Target, a BrnT family toxin from Pseudomonadota: MDISFDEAKRLLTLQHRGLDFAEAGKIFDGTEFTWQDDRQDYGETRFNTFGSLDGRLVAITWTIRDDTRRIISMRKANDREQARYRRELG

Starting binder, a nanobody of 118 residues: QVQLQESGGGLVQPGGSLRLSCAASGFIFKVLSLSWVRQAPGEGREWVSSIGGNGRSKYYADSVKGRFTIARDNVKNTLYLLMDSLKSDDTAVYYCARSPSIFTFDSWGQGTQVTVSS

Folding the sequences together gives this model.
């Protein structure tokens, strides 16, 4: 499944967080953990994925749009998330 | 509407085996990681095992590693837990889980009771 995104949001995230939406496909290598975000009605189904990007643990929010993974946001995992992931899924 | 229905529990002797099933509907099964969690009497929920969306990555709690096998069938939208070498400490209600976060697991329905007693 291909990656798509809003270019302006990609550039801002790259500038502020050092994470590039265009690299998100690397996370979907079979070792990732994906769950659905049902906490709010977003008008679309949203997914959260937790996985590795070039050795860093990242969390991405995305949706399925036009048969692509549309990336909404990307961030580094915080210390609590990293500890929990290693303990429970490692 | 999301539905998760566990089955396959029962009463077994120590050393016995069971296969749990979880039938799922109301969500895009094949993209989600799924988990088994259990709750023993008087205790909180304990994570048991997780599986990635394509079924390649499988994770186990230390207490079940080598004895339990998680699997999924993305055609039938079904999650499985194959339990071997069961011990009395495995007695619990078992739930399959979809969660709103990696750290929060929700359960649906009544779960399925596994009782291991000599």

The site includes the target's strand residues T31 to W36, F47, W62 and I64, its helical residues F28, D29, R84, Y85, E88 and L89, and its loop residues G30 and D38. Every structure and binding outcome here is computed, and none is measured. Numbering runs sequentially along each chain, not by an antibody scheme. Each variant is made from the template, the best design so far.

Is S101L, in the binder's CDR3, expected to be beneficial, detrimental or neutral?

Prediction: Neutral. Neither the starting design nor this variant is placed on the target with confidence, so there are no reliable contacts for judging the larger, more hydrophobic side chain. The starting design remains the template.

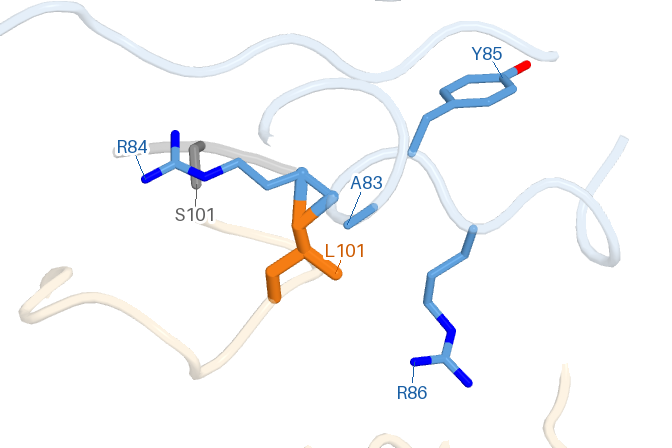
S101L near target A83, R84, Y85 and R86, with the old binder laid onto the new pose, the old side chain gray, the new one orange and target residues blue. Dashes in these pictures mark polar contacts in a single prediction; the text goes by what most predictions agree on, which may be fewer bonds.

Would L32H+S33W+N54L be predicted to bind more weakly than the template, or more strongly?

Prediction: More weakly, most likely. CDR1 receives a polar ring and a bulky aromatic, while CDR2 trades an amide for a hydrocarbon. The binding mode stays uncertain, and no single edit can be blamed. All three are dropped.

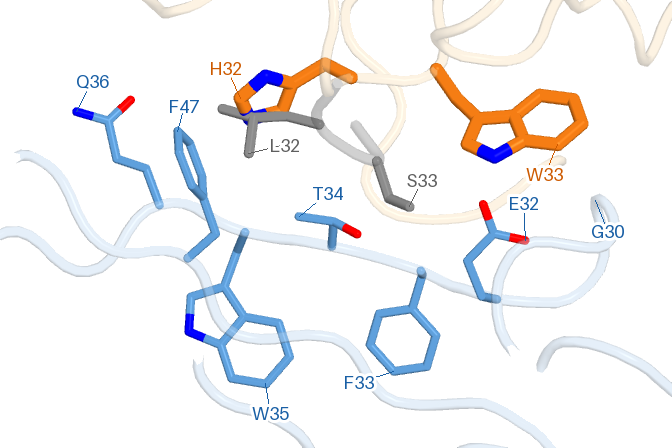
L32H and S33W beside target G30, E32 to Q36, and F47.

Should R98Y bind less or more avidly than the template, as modelled?

Prediction: Less avidly. An aromatic ring replaces a positive charge at the base of CDR3. Without a dependable pose for either design, contacts cannot explain the loss. The binder keeps R98.

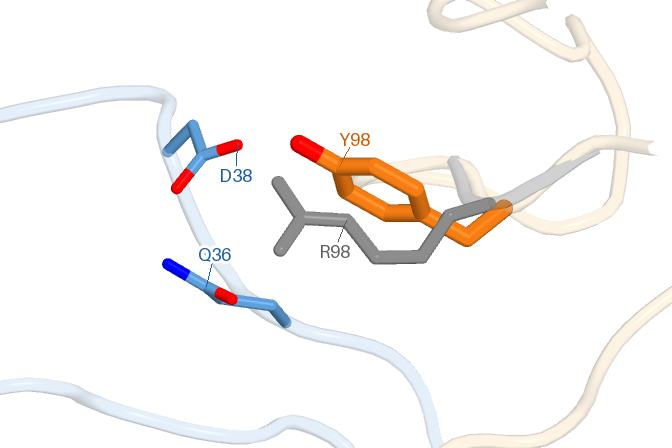
R98Y with target Q36 and D38.

Which predicted label fits S33A+I102L+F103R: beneficial, detrimental or neutral?

Prediction: Detrimental. The variant removes a hydroxyl in CDR1, reshapes an aliphatic side chain in CDR3 and exchanges the neighbouring aromatic for a charge. It still finds no convincing position on the target, and the template is unchanged.

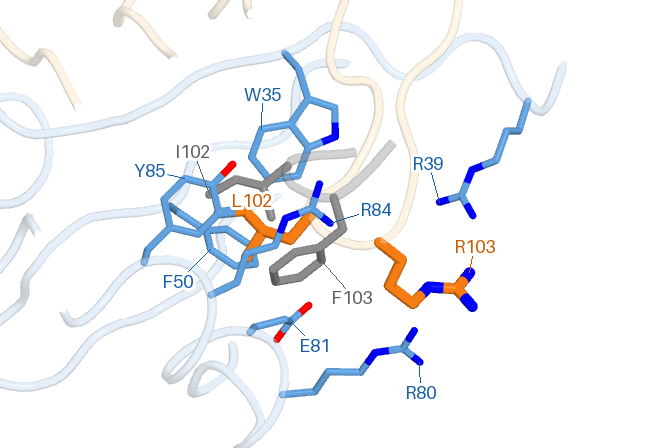
I102L and F103R among target W35, R39, F50, R80, E81, R84 and Y85.

Would I102L alone weaken or strengthen predicted binding?

Prediction: Strengthen it, by a wide margin. With I102 the pose is unresolved, whereas binder L102 settles against target F33, W35, F50 and R84. Leucine branches farther from the backbone than isoleucine, which may fit this largely aromatic patch better. The previous variant also contains L102, so its loss points to S33A, F103R or both. I102L joins the template.

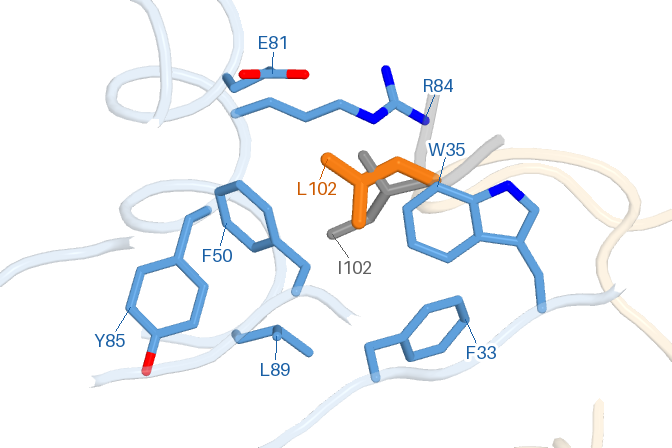
I102L among target F33, W35, F50, R84 and Y85.

Is S57T+S99N+F103I expected to bind less or more avidly than this template?

Prediction: Far less avidly. In the template, binder S57 hydrogen-bonds to the backbone of target G30 and rests on T31. Binder S99 meets target F33, and binder F103 lies across the target's helical R84, Y85, E88 and L89. With all three changed, the pose becomes unreliable. Any of them could be responsible, and the variant is set aside.

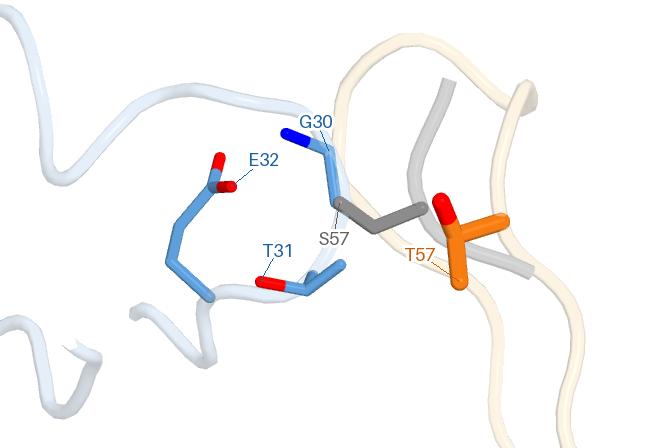
S57T beside target G30, T31 and E32.

Does S57H come out beneficial, detrimental or neutral in the model?

Prediction: Strongly detrimental. The small binder serine sits against target G30 and T31, and with histidine there the binder no longer has a well-defined placement. A ring is plausibly too bulky so near the target's backbone. S57 stays.

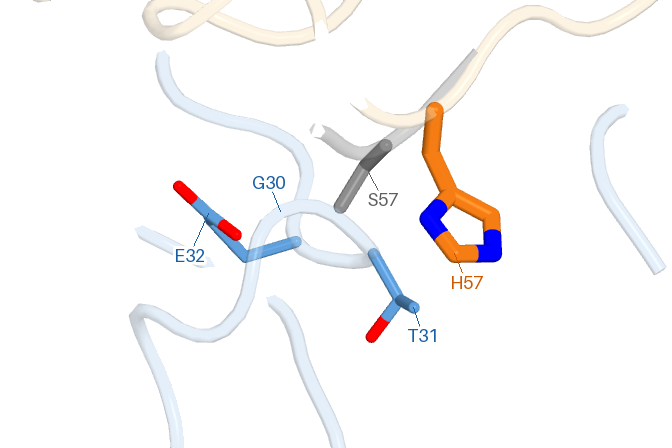
S57H beside target G30, T31 and E32.

Would the computed binding of V31I be weaker or stronger than the template's?

Prediction: Much weaker. In CDR1, V31 touches target F47 and W62, and I31 reaches I64 as well. Elsewhere, binder W47 gains contact with target E88, and binder Y59 bonds to the backbone of target T31. However, binder I28 leaves target I64, and binder G53 and N54 lose their hydrogen bonds to target E32 and F28, respectively. The extra local packing may come at the expense of CDR2's fit. The template is unchanged.

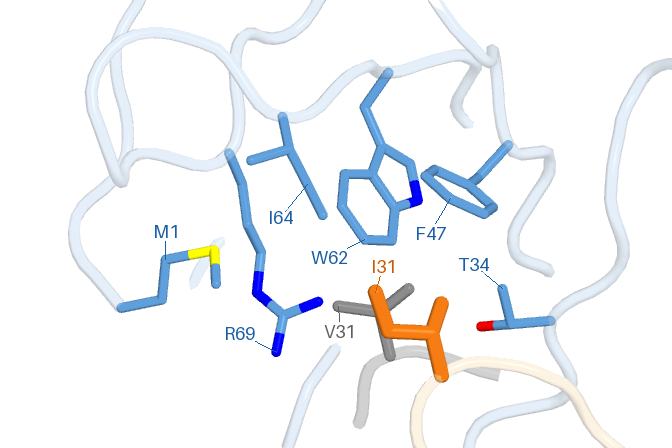
V31I among target T34, F47, W62 and I64.

And V31I+S99N+P100K: is it modelled to bind less or more avidly?

Prediction: More avidly. Binder I31 again adds target I64 to F47 and W62. In CDR3, N99 touches target F33 as the serine did. Binder P100 only grazes target W35 and Q36, whereas K100 hydrogen-bonds to W35 through its backbone. Binder S50 and Y59 gain target F33, and the backbone of binder N54 bonds to target E32. Binder I28 loses target F47 and I64, and binder S57 loses its bond to target G30.

Since V31I alone does badly, the CDR3 pair evidently makes the difference, though neither edit is isolated. Removing proline may let the loop adjust. All three edits enter the template.

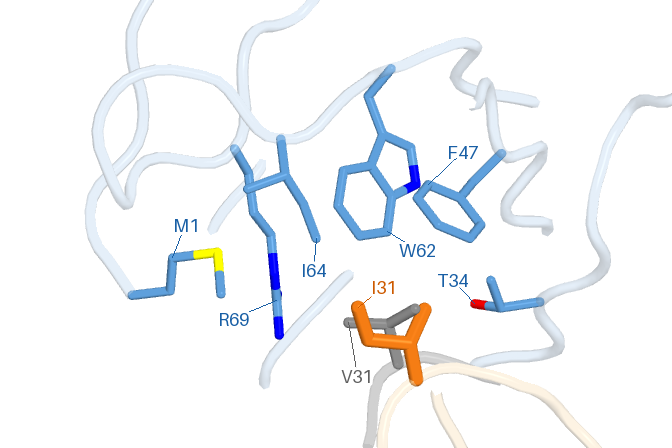
V31I with target T34, F47, W62 and I64 around it.

Is the predicted effect of Y59I beneficial, detrimental or neutral?

Prediction: Beneficial. In CDR2, Y59 lies against target F33 and L89, and I59 keeps both while adding E88. Binder S57 also reaches target F33, although binder S50 and N99 leave it and binder K100 loses its bond to target W35. A compact, branched hydrophobe may fit between the target's strand and helix better than a long phenol. Y59I is carried forward.

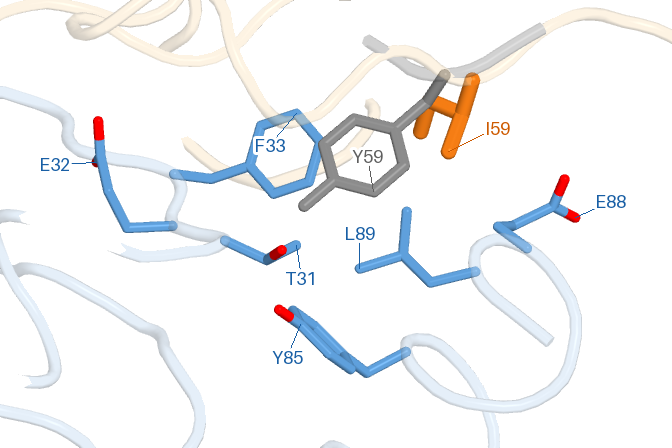
Y59I among target T31, E32, F33, Y85, E88 and L89.

Would K30S be expected to bind more weakly or more strongly?

Prediction: Probably neither; roughly equal. Neither lysine nor serine at this CDR1 position makes lasting contact with the target, which may be why the charge matters little. The backbone bond from binder K100 to target W35 returns without clear benefit. The template keeps K30.

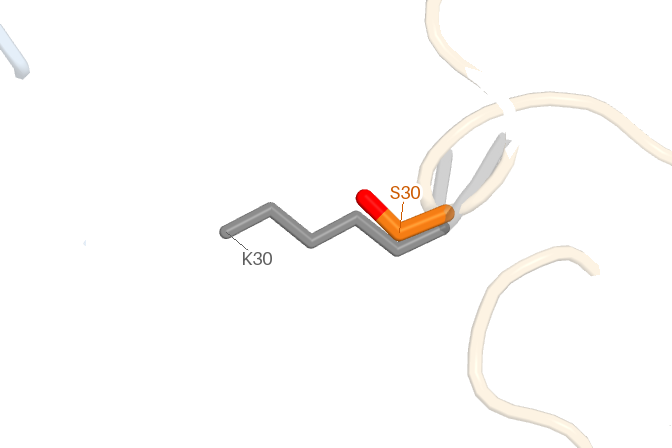
K30S, with no target residue near enough to be drawn.

Does the model have S101G binding less or more avidly?

Prediction: About as avidly. Binder residue 101 only brushes target W35, whether serine or glycine. Together with the neutral leucine earlier, this suggests that the side chain contributes little. The edit is not kept.

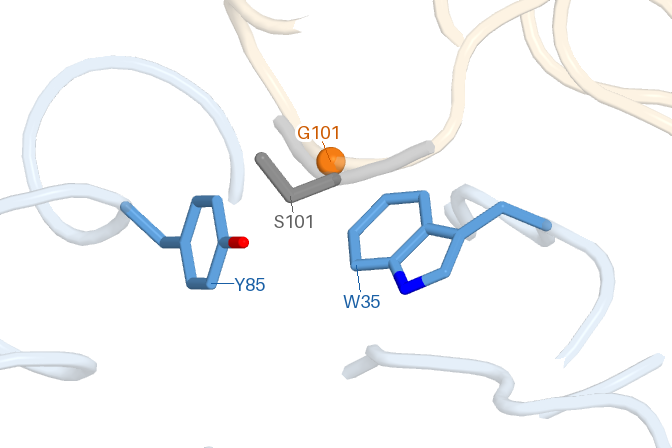
S101G near target W35 and Y85.

Which label is predicted for L32F: beneficial, detrimental or neutral?

Prediction: Neutral. Binder L32 rests on target T34, W35 and F47, and F32 exchanges T34 for Q36. Binder R56 gains target G30, and binder D106 is no longer close to the like charge of target D38, yet there is no net gain. Either hydrophobe seems able to cover this patch. L32 stays.

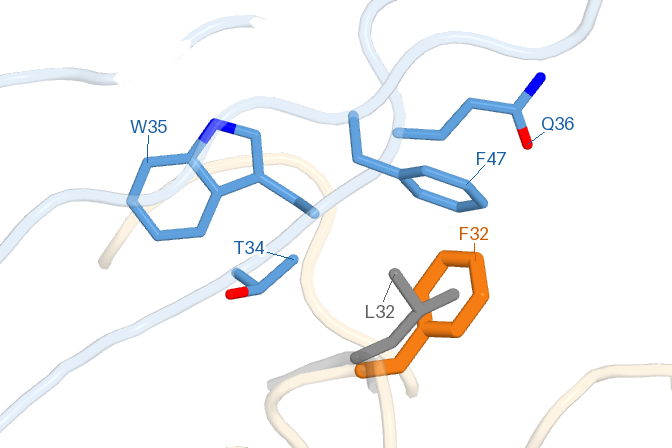
L32F against target T34, W35, Q36 and F47.

On the present template, would S57H make predicted binding weaker or stronger?

Prediction: Much weaker. Binder S57 touches target T31 and F33 and hydrogen-bonds to the E32 backbone. H57 keeps that packing, adds target L89 and bonds to the T31 backbone instead. Despite some gains elsewhere, binder G53 loses its bond to target E32, and binder N54 loses those to the backbone of target F28 and G30. The ring probably displaces CDR2, which would also fit its earlier result. Serine is retained.

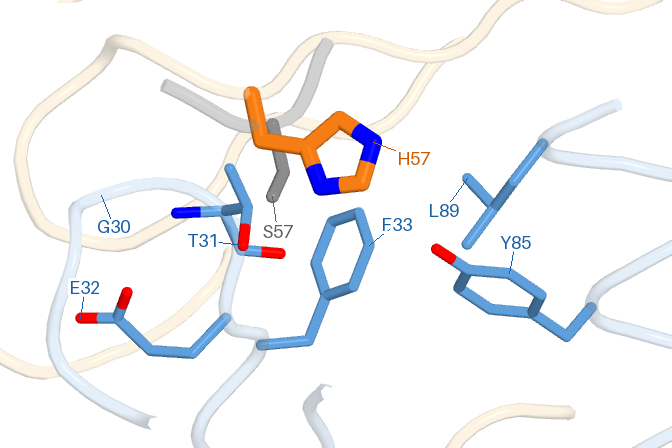
S57H among target G30 to F33, Y85 and L89.

Is S33A alone computed to bind less or more avidly?

Prediction: Less avidly. Binder S33 lies on target F33 and holds the backbone of target T34 through both its own backbone and its hydroxyl. Alanine preserves the packing and backbone pairing but cannot make the side-chain bond. Some contacts form elsewhere, but binder I31 leaves target W62, and CDR2 loses bonds to target E32 and F28. The hydroxyl likely helps align the binder along the strand, and S33 stays.

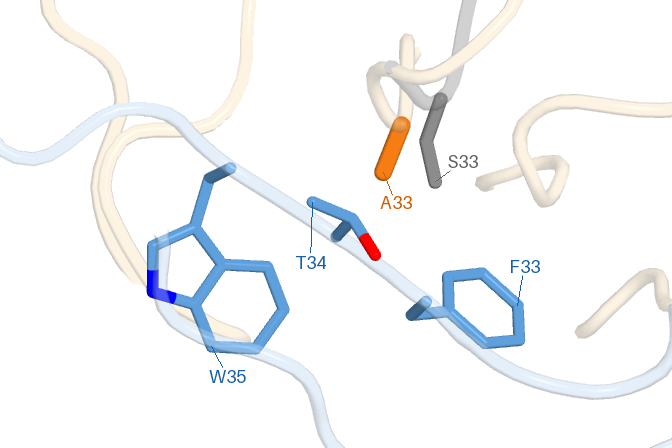
S33A alongside target F33, T34 and W35.

Should we expect G52Y+G53D+K100N to be beneficial, detrimental or neutral?

Prediction: Strongly detrimental. Binder G52 skims target E32 and F33, while Y52 presses on T31 and E32. Binder G53 bonds to target E32 through its backbone, whereas D53 brings a negative charge close to that glutamate. Binder N100 gains a backbone bond to target W35, but binder N54 loses its hold on target F28 and E32. Crowding and repulsion are both plausible, though the edits cannot be separated here. None is kept.

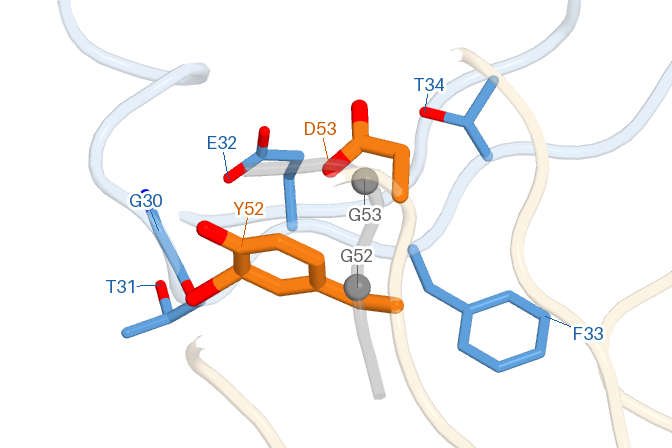
G52Y and G53D beside target G30 to T34.

Would G52A give weaker or stronger binding in the model?

Prediction: Much weaker. Like the glycine, binder A52 makes only glancing contact with target E32 and F33, now also with G30. Binder N54 and R56 gain packing on target G30, but binder G53 and N54 lose their backbone bonds to target E32, and N54 its bond to target F28. Even a methyl seems to disturb this turn, perhaps because it needs glycine's small size or backbone freedom. That would also fit the variant containing Y52. The binder keeps G52.

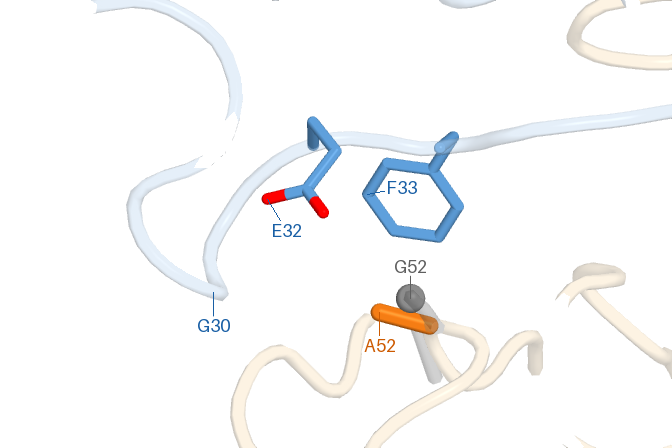
G52A near target G30, E32 and F33.

The best design overall is V31I+Y59I+S99N+P100K+I102L. It is predicted to bind far better than the start, with moderate confidence in the modelled interface.

Its sequence: QVQLQESGGGLVQPGGSLRLSCAASGFIFKILSLSWVRQAPGEGREWVSSIGGNGRSKIYADSVKGRFTIARDNVKNTLYLLMDSLKSDDTAVYYCARNKSLFTFDSWGQGTQVTVSS

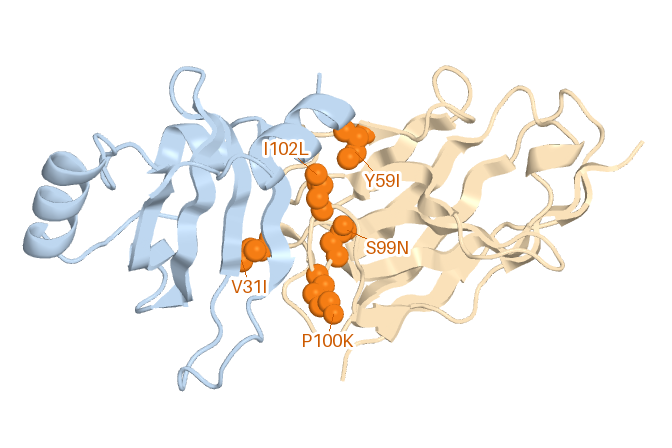
The whole final complex, with the target pale blue, the binder pale orange and the side chains that differ from the start as orange spheres.

What does this target want from a binder?

The predictions favor hydrophobic contacts around the target's F33 strand and hydrogen bonds along it. Leucine at binder position 102 gives the clearest gain, and isoleucine at 59 links target F33 to the helix at E88 and L89. Binder F103 also meets that helix, and both variants replacing it fare worse, although each carries other edits. Binder position 32 accepts leucine or phenylalanine against target W35 and F47. Binder I31 covers target F47, W62 and I64, but is favored only in the company of S99N+P100K.

Close to the target's backbone, the predictions favor small residues: serine at binder positions 33 and 57, glycine at 52, and a CDR2 turn whose G53 and N54 keep their bonds to target F28, G30 and E32. The edits tried at binder positions 30 and 101 make little difference. The predictions argue against adding bulk at 52 or 57, removing the hydroxyl at 33 and, less certainly, placing an acid beside target E32. Extra packing tends not to pay when CDR2 loses its hydrogen bonds to target F28 and E32.